The starting design was a helical minibinder of 64 residues, modelled against a pyrroline-5-carboxylate reductase catalytic N-terminal domain-containing protein.

Target sequence: MLGFIGGTGPEGRGLALRFALAGEEIVIGSRSVERGEEAAQKVLERAPGYPVSGSTNEDAAQRSDVLFITVPYTGQRDTLTALRDSLKGKLVVNVVAPLEFVDGSAVAVVVEEGSAAQQCQLLLPESQVVAAFQNLSARDLLRTSQSVDGDVVVCSDHAEAKATVMSMAERIPGVRGVDGGGLANARYVEDMTTLLLNINQIYKAHAMFRITGVEALKAVSEG

Starting design: MAEVLSPDVQAELSYQYYAAGEGQLEQVTEKAVKKLAEAGVTLKPEDLDIDAFMEEVDEVMDAQ

In silico complex, binder last:
């Protein structure tokens, strides 16, 4: 089961939708069961009959094997502190890009711990934190008639967890998983997300990035 | 209703909406209501389904 902590926004719902269509059982967590269930119904509108439910964040954390952190950066510290015990021993996918909008433009927020992903691992010392998916277009995720054509750069200090998340990324049509090295490299992907938002505003687009010159999963696909 | 907003406002709302997480959708909703009011359309935040409205904004942006 995949749980989406604070997964009621477009990115959380978009990832939930894509993984439900790939055959995963989904629970969308929120501050209340009612908000979680409302978000789950919006996913079910696009994927009728799929195993998508809503709950509290605590229930989602307890029931799930893999947890996606899809809260805004400003809520991350308090949310993760409250969920630390329920996330013990779990694979935690950090989807958080630390940014705000100033006069309509995305601006990266400086994180004392180095990145939102590093803050997540420090707050969850008994969890296997993997940073991924920050750069995926929520709009493209929600438009299921189209592939999501882009790379997901996956950063972690937990090698098996990183490989698992890279494999999960490949289940989204048109997405390639790319090994981004250790968790300390997540800050570059977080900042590239902010850059992409500015590029999208300039070109009136929903651009994604690709890493040319690498064949990240060729050996795995043949194996 | 989305077509009363300028292309720049449409794009700004779109990018903020798709970057919004839990707890930020209310802020995007209030901004959308404010921008609609400036363009002559008055409604309460609780009467705007932000997810449905942003689908309308997407359709208008796609048509341009």
């Amino acid at each position: 089961m995949l749980g989406f902590i604070g997964g009621t926004g477009p990115e959380g719902r978009g990832l939930a939708l894509r993984f439900a269509l790939a055959g995963e059982e989904i629970v969308i967590g929120s501050r209340s069961v009612e908000r979680g269930e409302e978000a789950a119904q919006k996913v079910l509108e696009r994927a009728p009959g799929y195993p998508v439910s809503g709950s509290t964040n605590e229930d989602a954390a307890q029931r799930s094997d893999v947890l996606f952190i899809t809260v805004p950066y400003t809520g991350q510290r308090d949310t993760l502190t409250a969920l630390r015990d329920s996330l013990k021993g779990k694979l935690v996918v950090n989807v958080v890009a630390p940014l705000e909008f100033v006069d309509g433009s995305a601006v990266a927020v400086v994180v004392e711990e180095g990145s939102a992903a590093q803050q997540c691992q420090l707050l969850l010392p008994e969890s296997q934190v993997v940073a991924a998916f920050q750069n995926l277009s929520a709009r493209d995720l929600l438009r299921t008639s189209q592939s999501v054509d882009g790379d997901v750069v996956v950063c972690s200090d937990h090698a098996e967890a990183k490989a698992t998340v890279m494999s999960m990324a490949e289940r989204i049509p048109g997405v390639r998983g790319v090994d981004g090295g250790g968790l300390a490299n997540a800050r570059y992907v977080e900042d590239m997300t902010t850059l992409l938002l500015n590029i999208n505003q300039i070109y009136k687009a929903h651009a994604m990035f690709r890493i040319t010159g690498v064949e990240a999963l060729k050996a795995v696909s043949e194996g | 209703m989305a077509e009363v907003l300028s292309p720049d406002v449409q794009a700004e709302l779109s990018y903020q909406y798709y970057a919004a997480g839990e707890g930020q959708l209310e802020q995007v909703t209030e901004k959308a209501v404010k921008k609609l009011a400036e363009a002559g359309v008055t409604l309460k935040p609780e009467d705007l389904d932000i997810d449905a409205f942003m689908e309308e904004v997407d359709e208008v942006m796609d048509a341009q």

The binder's first helix ran from target Lys204, past Asn200, Gln201 and Phe101, to Pro10. In the loop that followed, binder Glu22 hydrogen-bonded to target Ser30, and Gln24 of the second helix rested on target Pro72. The third helix presented a row of acidic side chains to the target's Arg13, Lys42, Arg46, Arg139 and Arg143.

All structures and outcomes here were computed, and none has been confirmed by experiment. Each step made one or two swaps in the current lead, the best-ranked binder up to that point.

## Step 1: Ser14Asn

Ser14Asn, in the first helix, ranked far worse than the starting design and was dropped. The serine had only grazed target His206, yet with asparagine the binder could not be placed reliably. The larger amide may have lacked room, but so light a contact does not explain the loss.

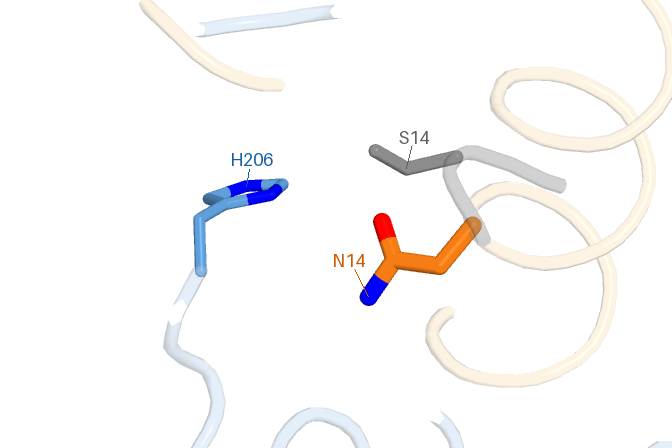
Ser14Asn laid onto the earlier pose, with the old side chain in gray, the new one in orange and target His206 in blue. The close-ups each come from a single predicted structure, whose polar contacts are dashed; the text follows the consensus of the predictions, so the two can differ.

## Step 2: Tyr15Arg + Gly21Ile

With Tyr15Arg + Gly21Ile, the modelled interface deteriorated sharply, and neither swap was kept. In the first helix, Tyr15 had lain against target Asn200 and Gln201 and hydrogen-bonded to the backbone of Asn200 and Ala205, while Gly21 in the binder's loop skimmed target Pro72. The variant had no dependable pose. Either a positive charge near target Lys204 or a branched side chain in the loop could have been responsible.

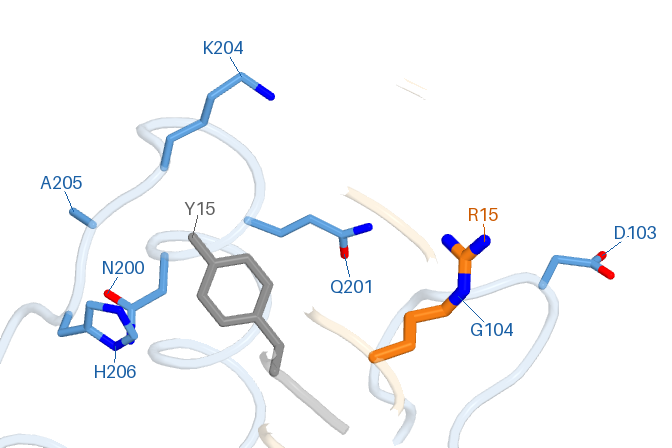
Tyr15Arg overlaid on the earlier pose, near target Asn200, Gln201, Lys204 and Ala205.

## Step 3: Gly21Ala

Gly21Ala ranked worse, so the starting design remained the current lead. The binder shifted, taking this loop position from the edge of target Pro72 to faint contact with Pro10, Glu11 and Ala138. Binder Tyr15 exchanged its hold on target Asn200 and Gln201 for Phe101 and Gly104, and binder Tyr17 met target His206. That one methyl group moved so much suggests the loop depends on glycine's small size or backbone freedom.

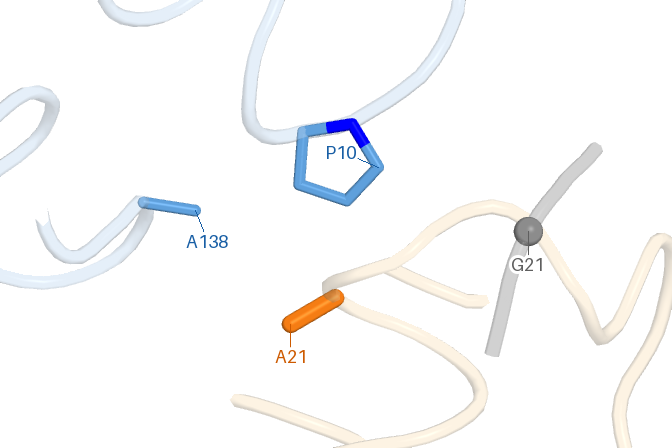
Gly21Ala beside target Pro10 and Ala138, with the old binder laid onto the new pose.

## Step 4: Glu22Arg

The loop swap Glu22Arg was expected to reduce affinity greatly and was discarded. Glutamate had fitted against target Gly6 and Ser30, with a hydrogen bond to the serine, whereas arginine left the binder's placement uncertain. A longer, positive side chain that donates hydrogen bonds is probably a poor substitute for an acceptor here.

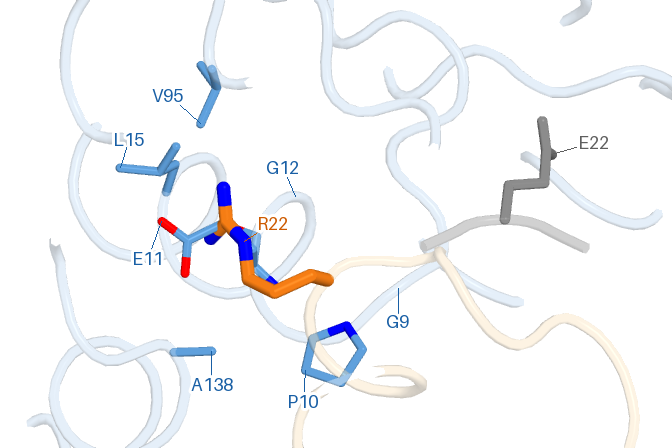
Glu22Arg superimposed on the earlier pose, among target Gly9, Pro10, Glu11 and Gly12.

## Step 5: Tyr18Ser

Tyr18Ser, in the first helix, ranked better and became the current lead. The tyrosine had pressed against target Pro10, Ala138 and Arg139, while serine only brushed Glu11, Ala138 and Leu197. Leu25 of the binder's second helix now settled on target Pro10. The ring may have been too bulky for this spot, so that removing it let a neighbour approach.

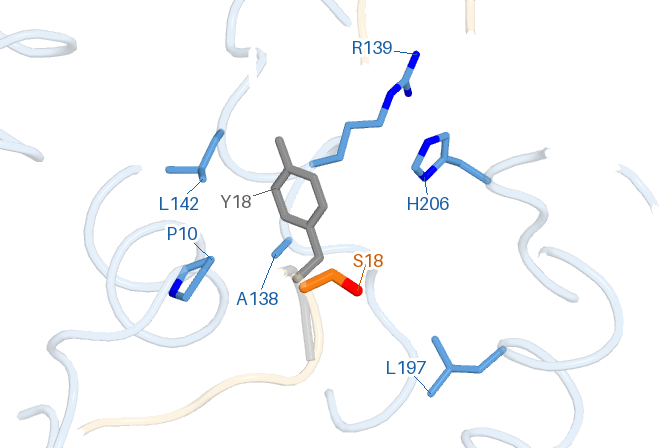
Tyr18Ser with target Pro10, Ala138, Arg139 and Leu197.

## Step 6: Asp58Trp + Glu59Asp

The modelled interface improved with Asp58Trp + Glu59Asp, and both third-helix swaps were carried forward. Asp58 had leaned on target Arg139, and tryptophan covered both Arg139 and Arg143. Binder position 59 went from a marginal contact with Arg143 to a salt bridge. Binder Glu55 also gained a salt bridge and a backbone hydrogen bond to that arginine, although Tyr15 lost its packing against target Ala205 and Tyr17 its hydrogen bond to target Arg13.

An indole ring suits arginine's flat, charged end, and nearby acids can balance the charge. Neither swap was tried alone, so the gain belongs to the pair.

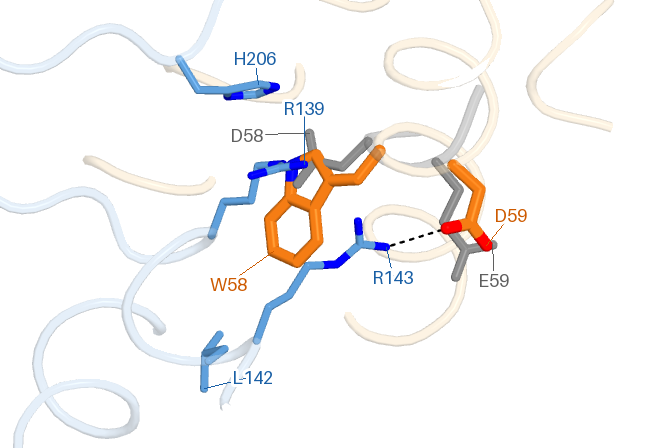
Asp58Trp + Glu59Asp facing target Arg139, Leu142 and Arg143.

## Step 7: Tyr17Arg + Ala20His

Tyr17Arg + Ala20His ranked far worse than the current lead and was set aside. Tyr17 in the first helix had covered target Pro10, and Ala20 in the loop had sat at the fringe of target Gly9 and Pro10. No trustworthy pose emerged for the variant. The new arginine may have been repelled by target Arg13, or histidine may have crowded the loop.

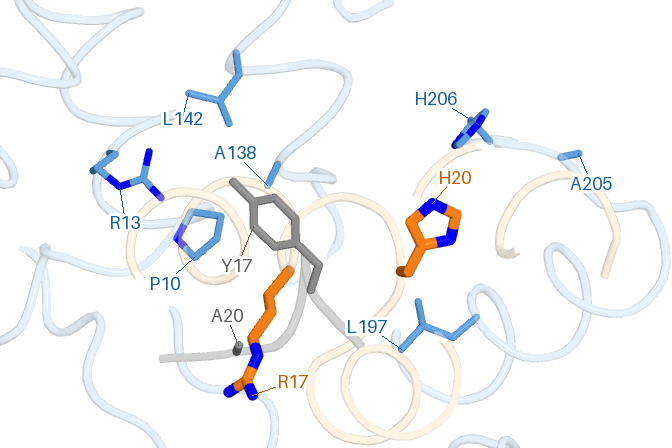
Tyr17Arg + Ala20His placed on the earlier pose, near target Pro10, Arg13, Leu142 and Leu197.

## Step 8: Tyr17Leu

A large drop in affinity was predicted for Tyr17Leu, and the tyrosine stayed. Leucine scarcely reached target Pro10, on which the ring had rested. Binder Met54 picked up contact with that proline, but Asp8 lost its packing against target Lys204, as did Met61 against target His206. Aromatic rings stack well on proline, and hydrophobicity alone was apparently no replacement.

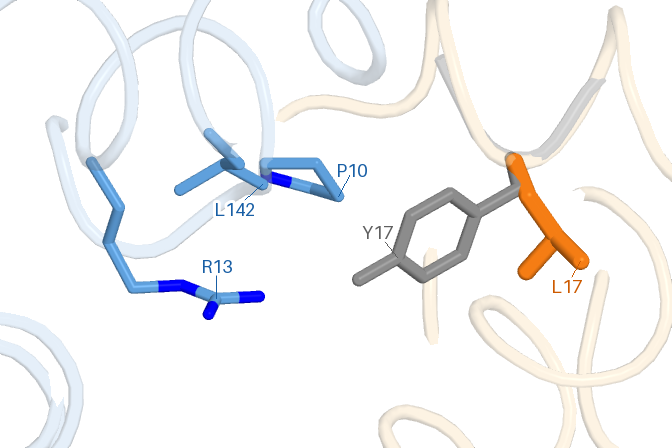
Tyr17Leu next to target Pro10, Arg13 and Leu142.

## Step 9: Tyr15Val

Tyr15Val was expected to enhance affinity and joined the current lead. Valine gave up the tyrosine's hydrogen bonds to the target backbone but kept its packing against Phe101, Leu197, Asn200 and Gln201. Binder Ala11 gained contact with target Gln201 and Lys204, and binder Glu12 with Gln201, while Asp8 and Met61 lost their packing against target Lys204 and His206, respectively. A compact nonpolar side chain may have let the first helix sit closer, outweighing the lost bonds.

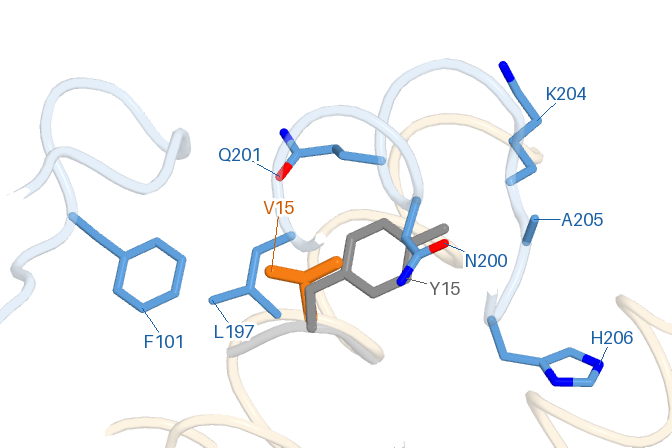
Tyr15Val amid target Phe101, Leu197, Asn200 and Gln201.

## Step 10: Met61Glu

Met61Glu, in the third helix, left the ranking essentially unchanged and was not adopted. Methionine had rested against target Lys204, whereas glutamate formed a salt bridge with target Arg139 and a hydrogen bond to His206. Binder Ala11 also came away from target Gln201, so the new polar contacts may simply have offset lost packing.

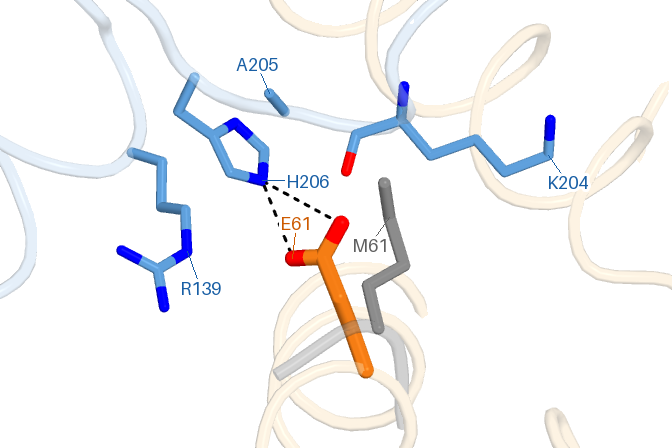
Met61Glu with target Arg139, Lys204 and His206.

## Step 11: Asp8Pro

Asp8Pro ranked about level with the current lead, which kept its aspartate. The salt bridge to target Lys204 gave way to packing against the same lysine, and binder Met61 regained contact with target His206. Proline is often tolerated near the start of a helix, as it seemed to be here.

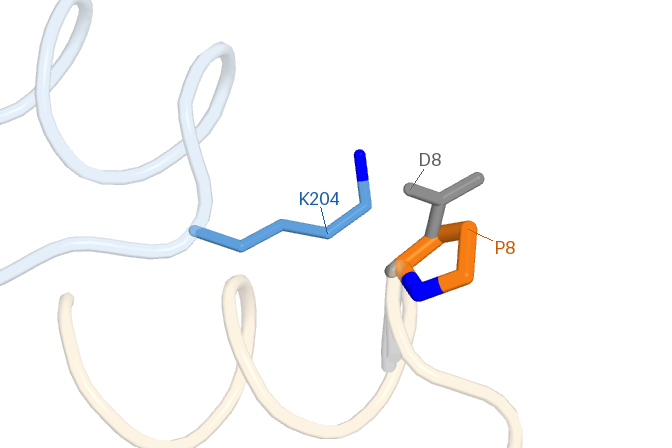
Asp8Pro beside target Lys204.

## Step 12: Glu55Trp

The modelled interface held steady with Glu55Trp, and the swap was not retained. Salt bridges to target Arg46 and Arg143 were replaced by packing against both arginines and Leu142, while the backbone hydrogen bond to Arg143 survived. Binder Trp58 lost its contact with that arginine, suggesting that the two rings competed for one surface.

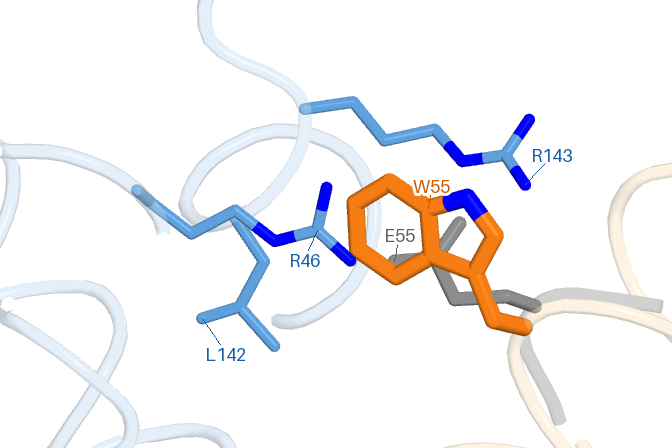
Glu55Trp against target Arg46, Leu142 and Arg143.

## Step 13: Asp62Glu

Asp62Glu made no appreciable difference to predicted affinity, so the current lead stood. From the end of the third helix, either acid formed salt bridges with target Arg139 and Arg143. These flexible partners could presumably accommodate the extra methylene.

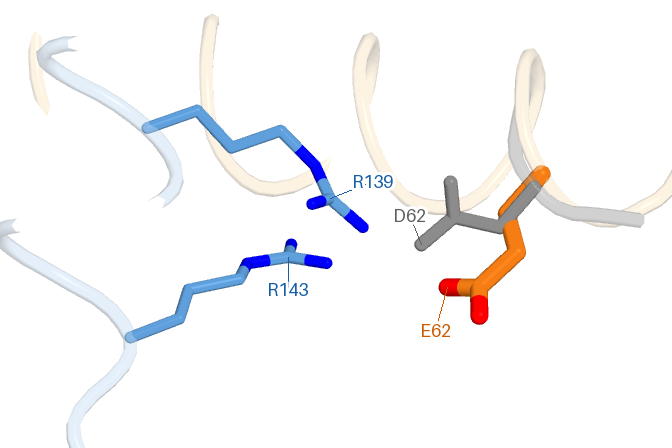
Asp62Glu with target Arg139 and Arg143.

## Step 14: Asp62Ala

Asp62Ala ranked about the same as the current lead and was not carried forward. Alanine lost the salt bridges to target Arg139 and Arg143 and made no lasting contact of its own. Those bridges apparently added little, perhaps because water competes for them and other binder acids lay nearby.

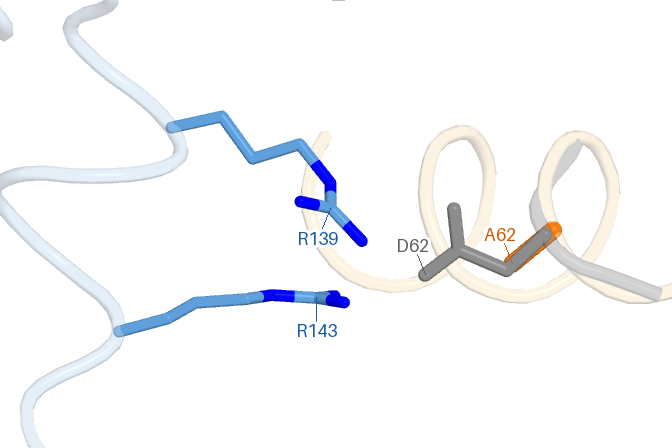
Asp62Ala opposite target Arg139 and Arg143.

## Step 15: Asp8Glu + Glu55Asp

Expected affinity barely moved with Asp8Glu + Glu55Asp, and neither swap was taken up. Binder Glu8 kept the salt bridge to target Lys204 and added packing against it, while Asp55 reproduced the glutamate's links to target Arg46 and Arg143. Binder Asp49 gained a salt bridge to target Lys42. With both charges preserved, side-chain length seemed to matter little.

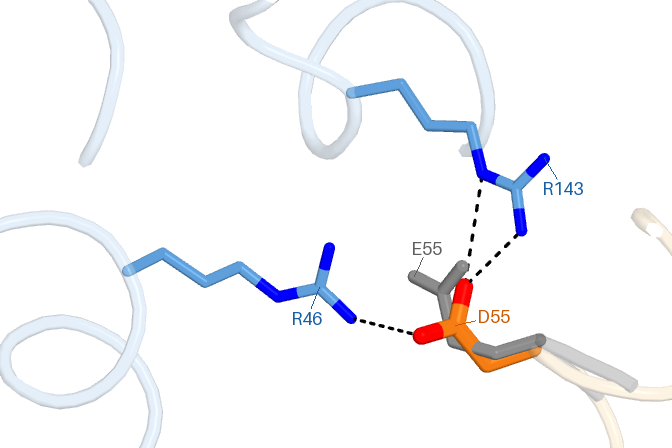
Glu55Asp with target Arg46 and Arg143.

## Step 16: Pro7Asp + Glu12Gln

Pro7Asp + Glu12Gln, both in the first helix, ranked on a par with the current lead and did not replace it. Binder position 7 still lay against target Lys204, and position 12 against target Gln201. Neither contact was a salt bridge before or after, which may explain why the changes in charge were tolerated.

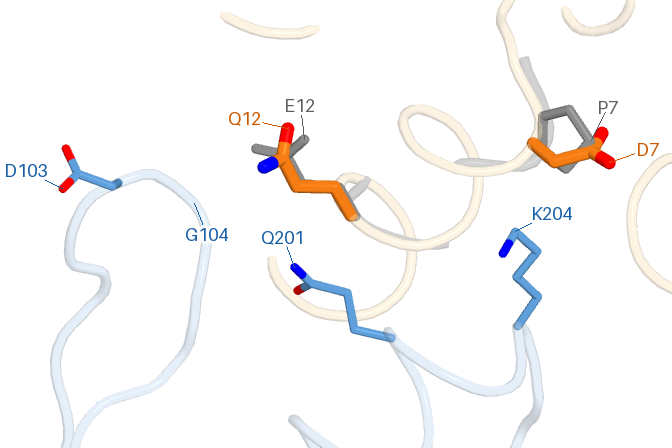
Pro7Asp + Glu12Gln near target Gly104, Gln201 and Lys204.

## Step 17: Gln16Arg + Glu55Asp

Under Gln16Arg + Glu55Asp, the modelled interface deteriorated severely, and the pair was rejected. Binder Gln16 had lain on target Phe101, and Glu55 had paired with target Arg46 and Arg143, but the variant found no convincing pose. Because Glu55Asp was tolerated in step 15, suspicion falls on the longer, charged arginine in the first helix, although it was never tested alone.

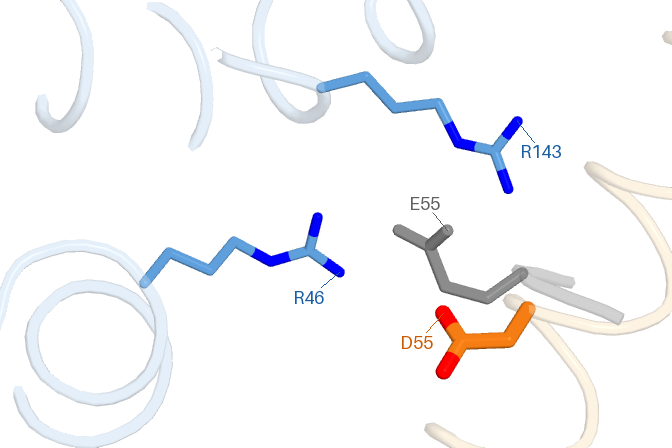
Glu55Asp mapped onto the earlier pose, beside target Arg46 and Arg143.

## Step 18: Tyr17Gln + Ala20Thr

Tyr17Gln + Ala20Thr ranked far worse, leaving the current lead in place. In that lead, Tyr17 sat on target Pro10 and again hydrogen-bonded to Arg13, while Ala20 lightly touched target Gly9 and Pro10. The variant could not be positioned with confidence. Loss of the aromatic ring would fit the other results at position 17, though a branched threonine in the loop may have contributed.

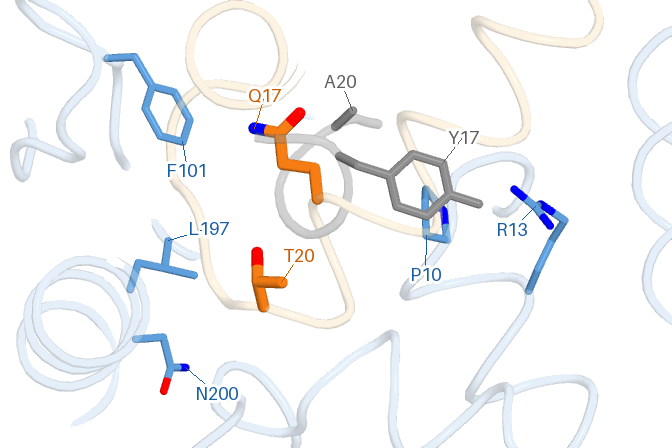
Tyr17Gln + Ala20Thr laid over the earlier pose, with target Pro10, Arg13, Phe101 and Leu197.

## The overall best and what the target wants

The best design came from step 9 and carried Tyr15Val + Tyr18Ser + Asp58Trp + Glu59Asp. It ranked far better than the start, and its interface was predicted with confidence.

Final design: MAEVLSPDVQAELSVQYSAAGEGQLEQVTEKAVKKLAEAGVTLKPEDLDIDAFMEEVWDVMDAQ

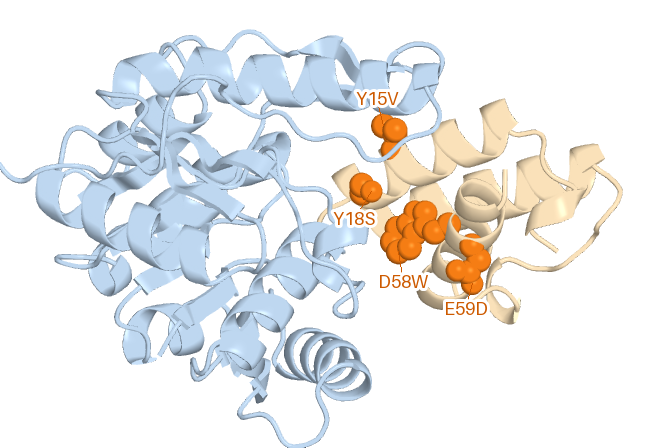
The final complex, with the target in pale blue, the binder in pale orange and the side chains that differ from the start as orange spheres.

The predictions favor an interface built on the binder's first helix and the loop after it. Position 15 suits a compact nonpolar residue such as valine against target Phe101, Leu197, Asn200 and Gln201, and position 18 does better with serine than with tyrosine. Position 17, by contrast, appears to need its aromatic ring on target Pro10. The models also favor keeping binder Ser14 and Gly21, Glu22 at target Ser30 and, on less direct evidence, Gln16 at target Phe101 and the binder's small Ala20.

On the third helix, the predictions favor a largely acidic face toward the target's basic residues, with Trp58 and Asp59 together engaging target Arg139 and Arg143. Binder positions 7, 8, 12, 55, 61 and 62 accepted the swaps tried without clear gain or loss, even when salt bridges were removed. The changes to avoid are larger side chains at binder positions 14 and 21, loss of the ring at 17, and arginine at 22. Arginine at 15, 16 or 17 also looks risky, although each was tried only alongside another swap.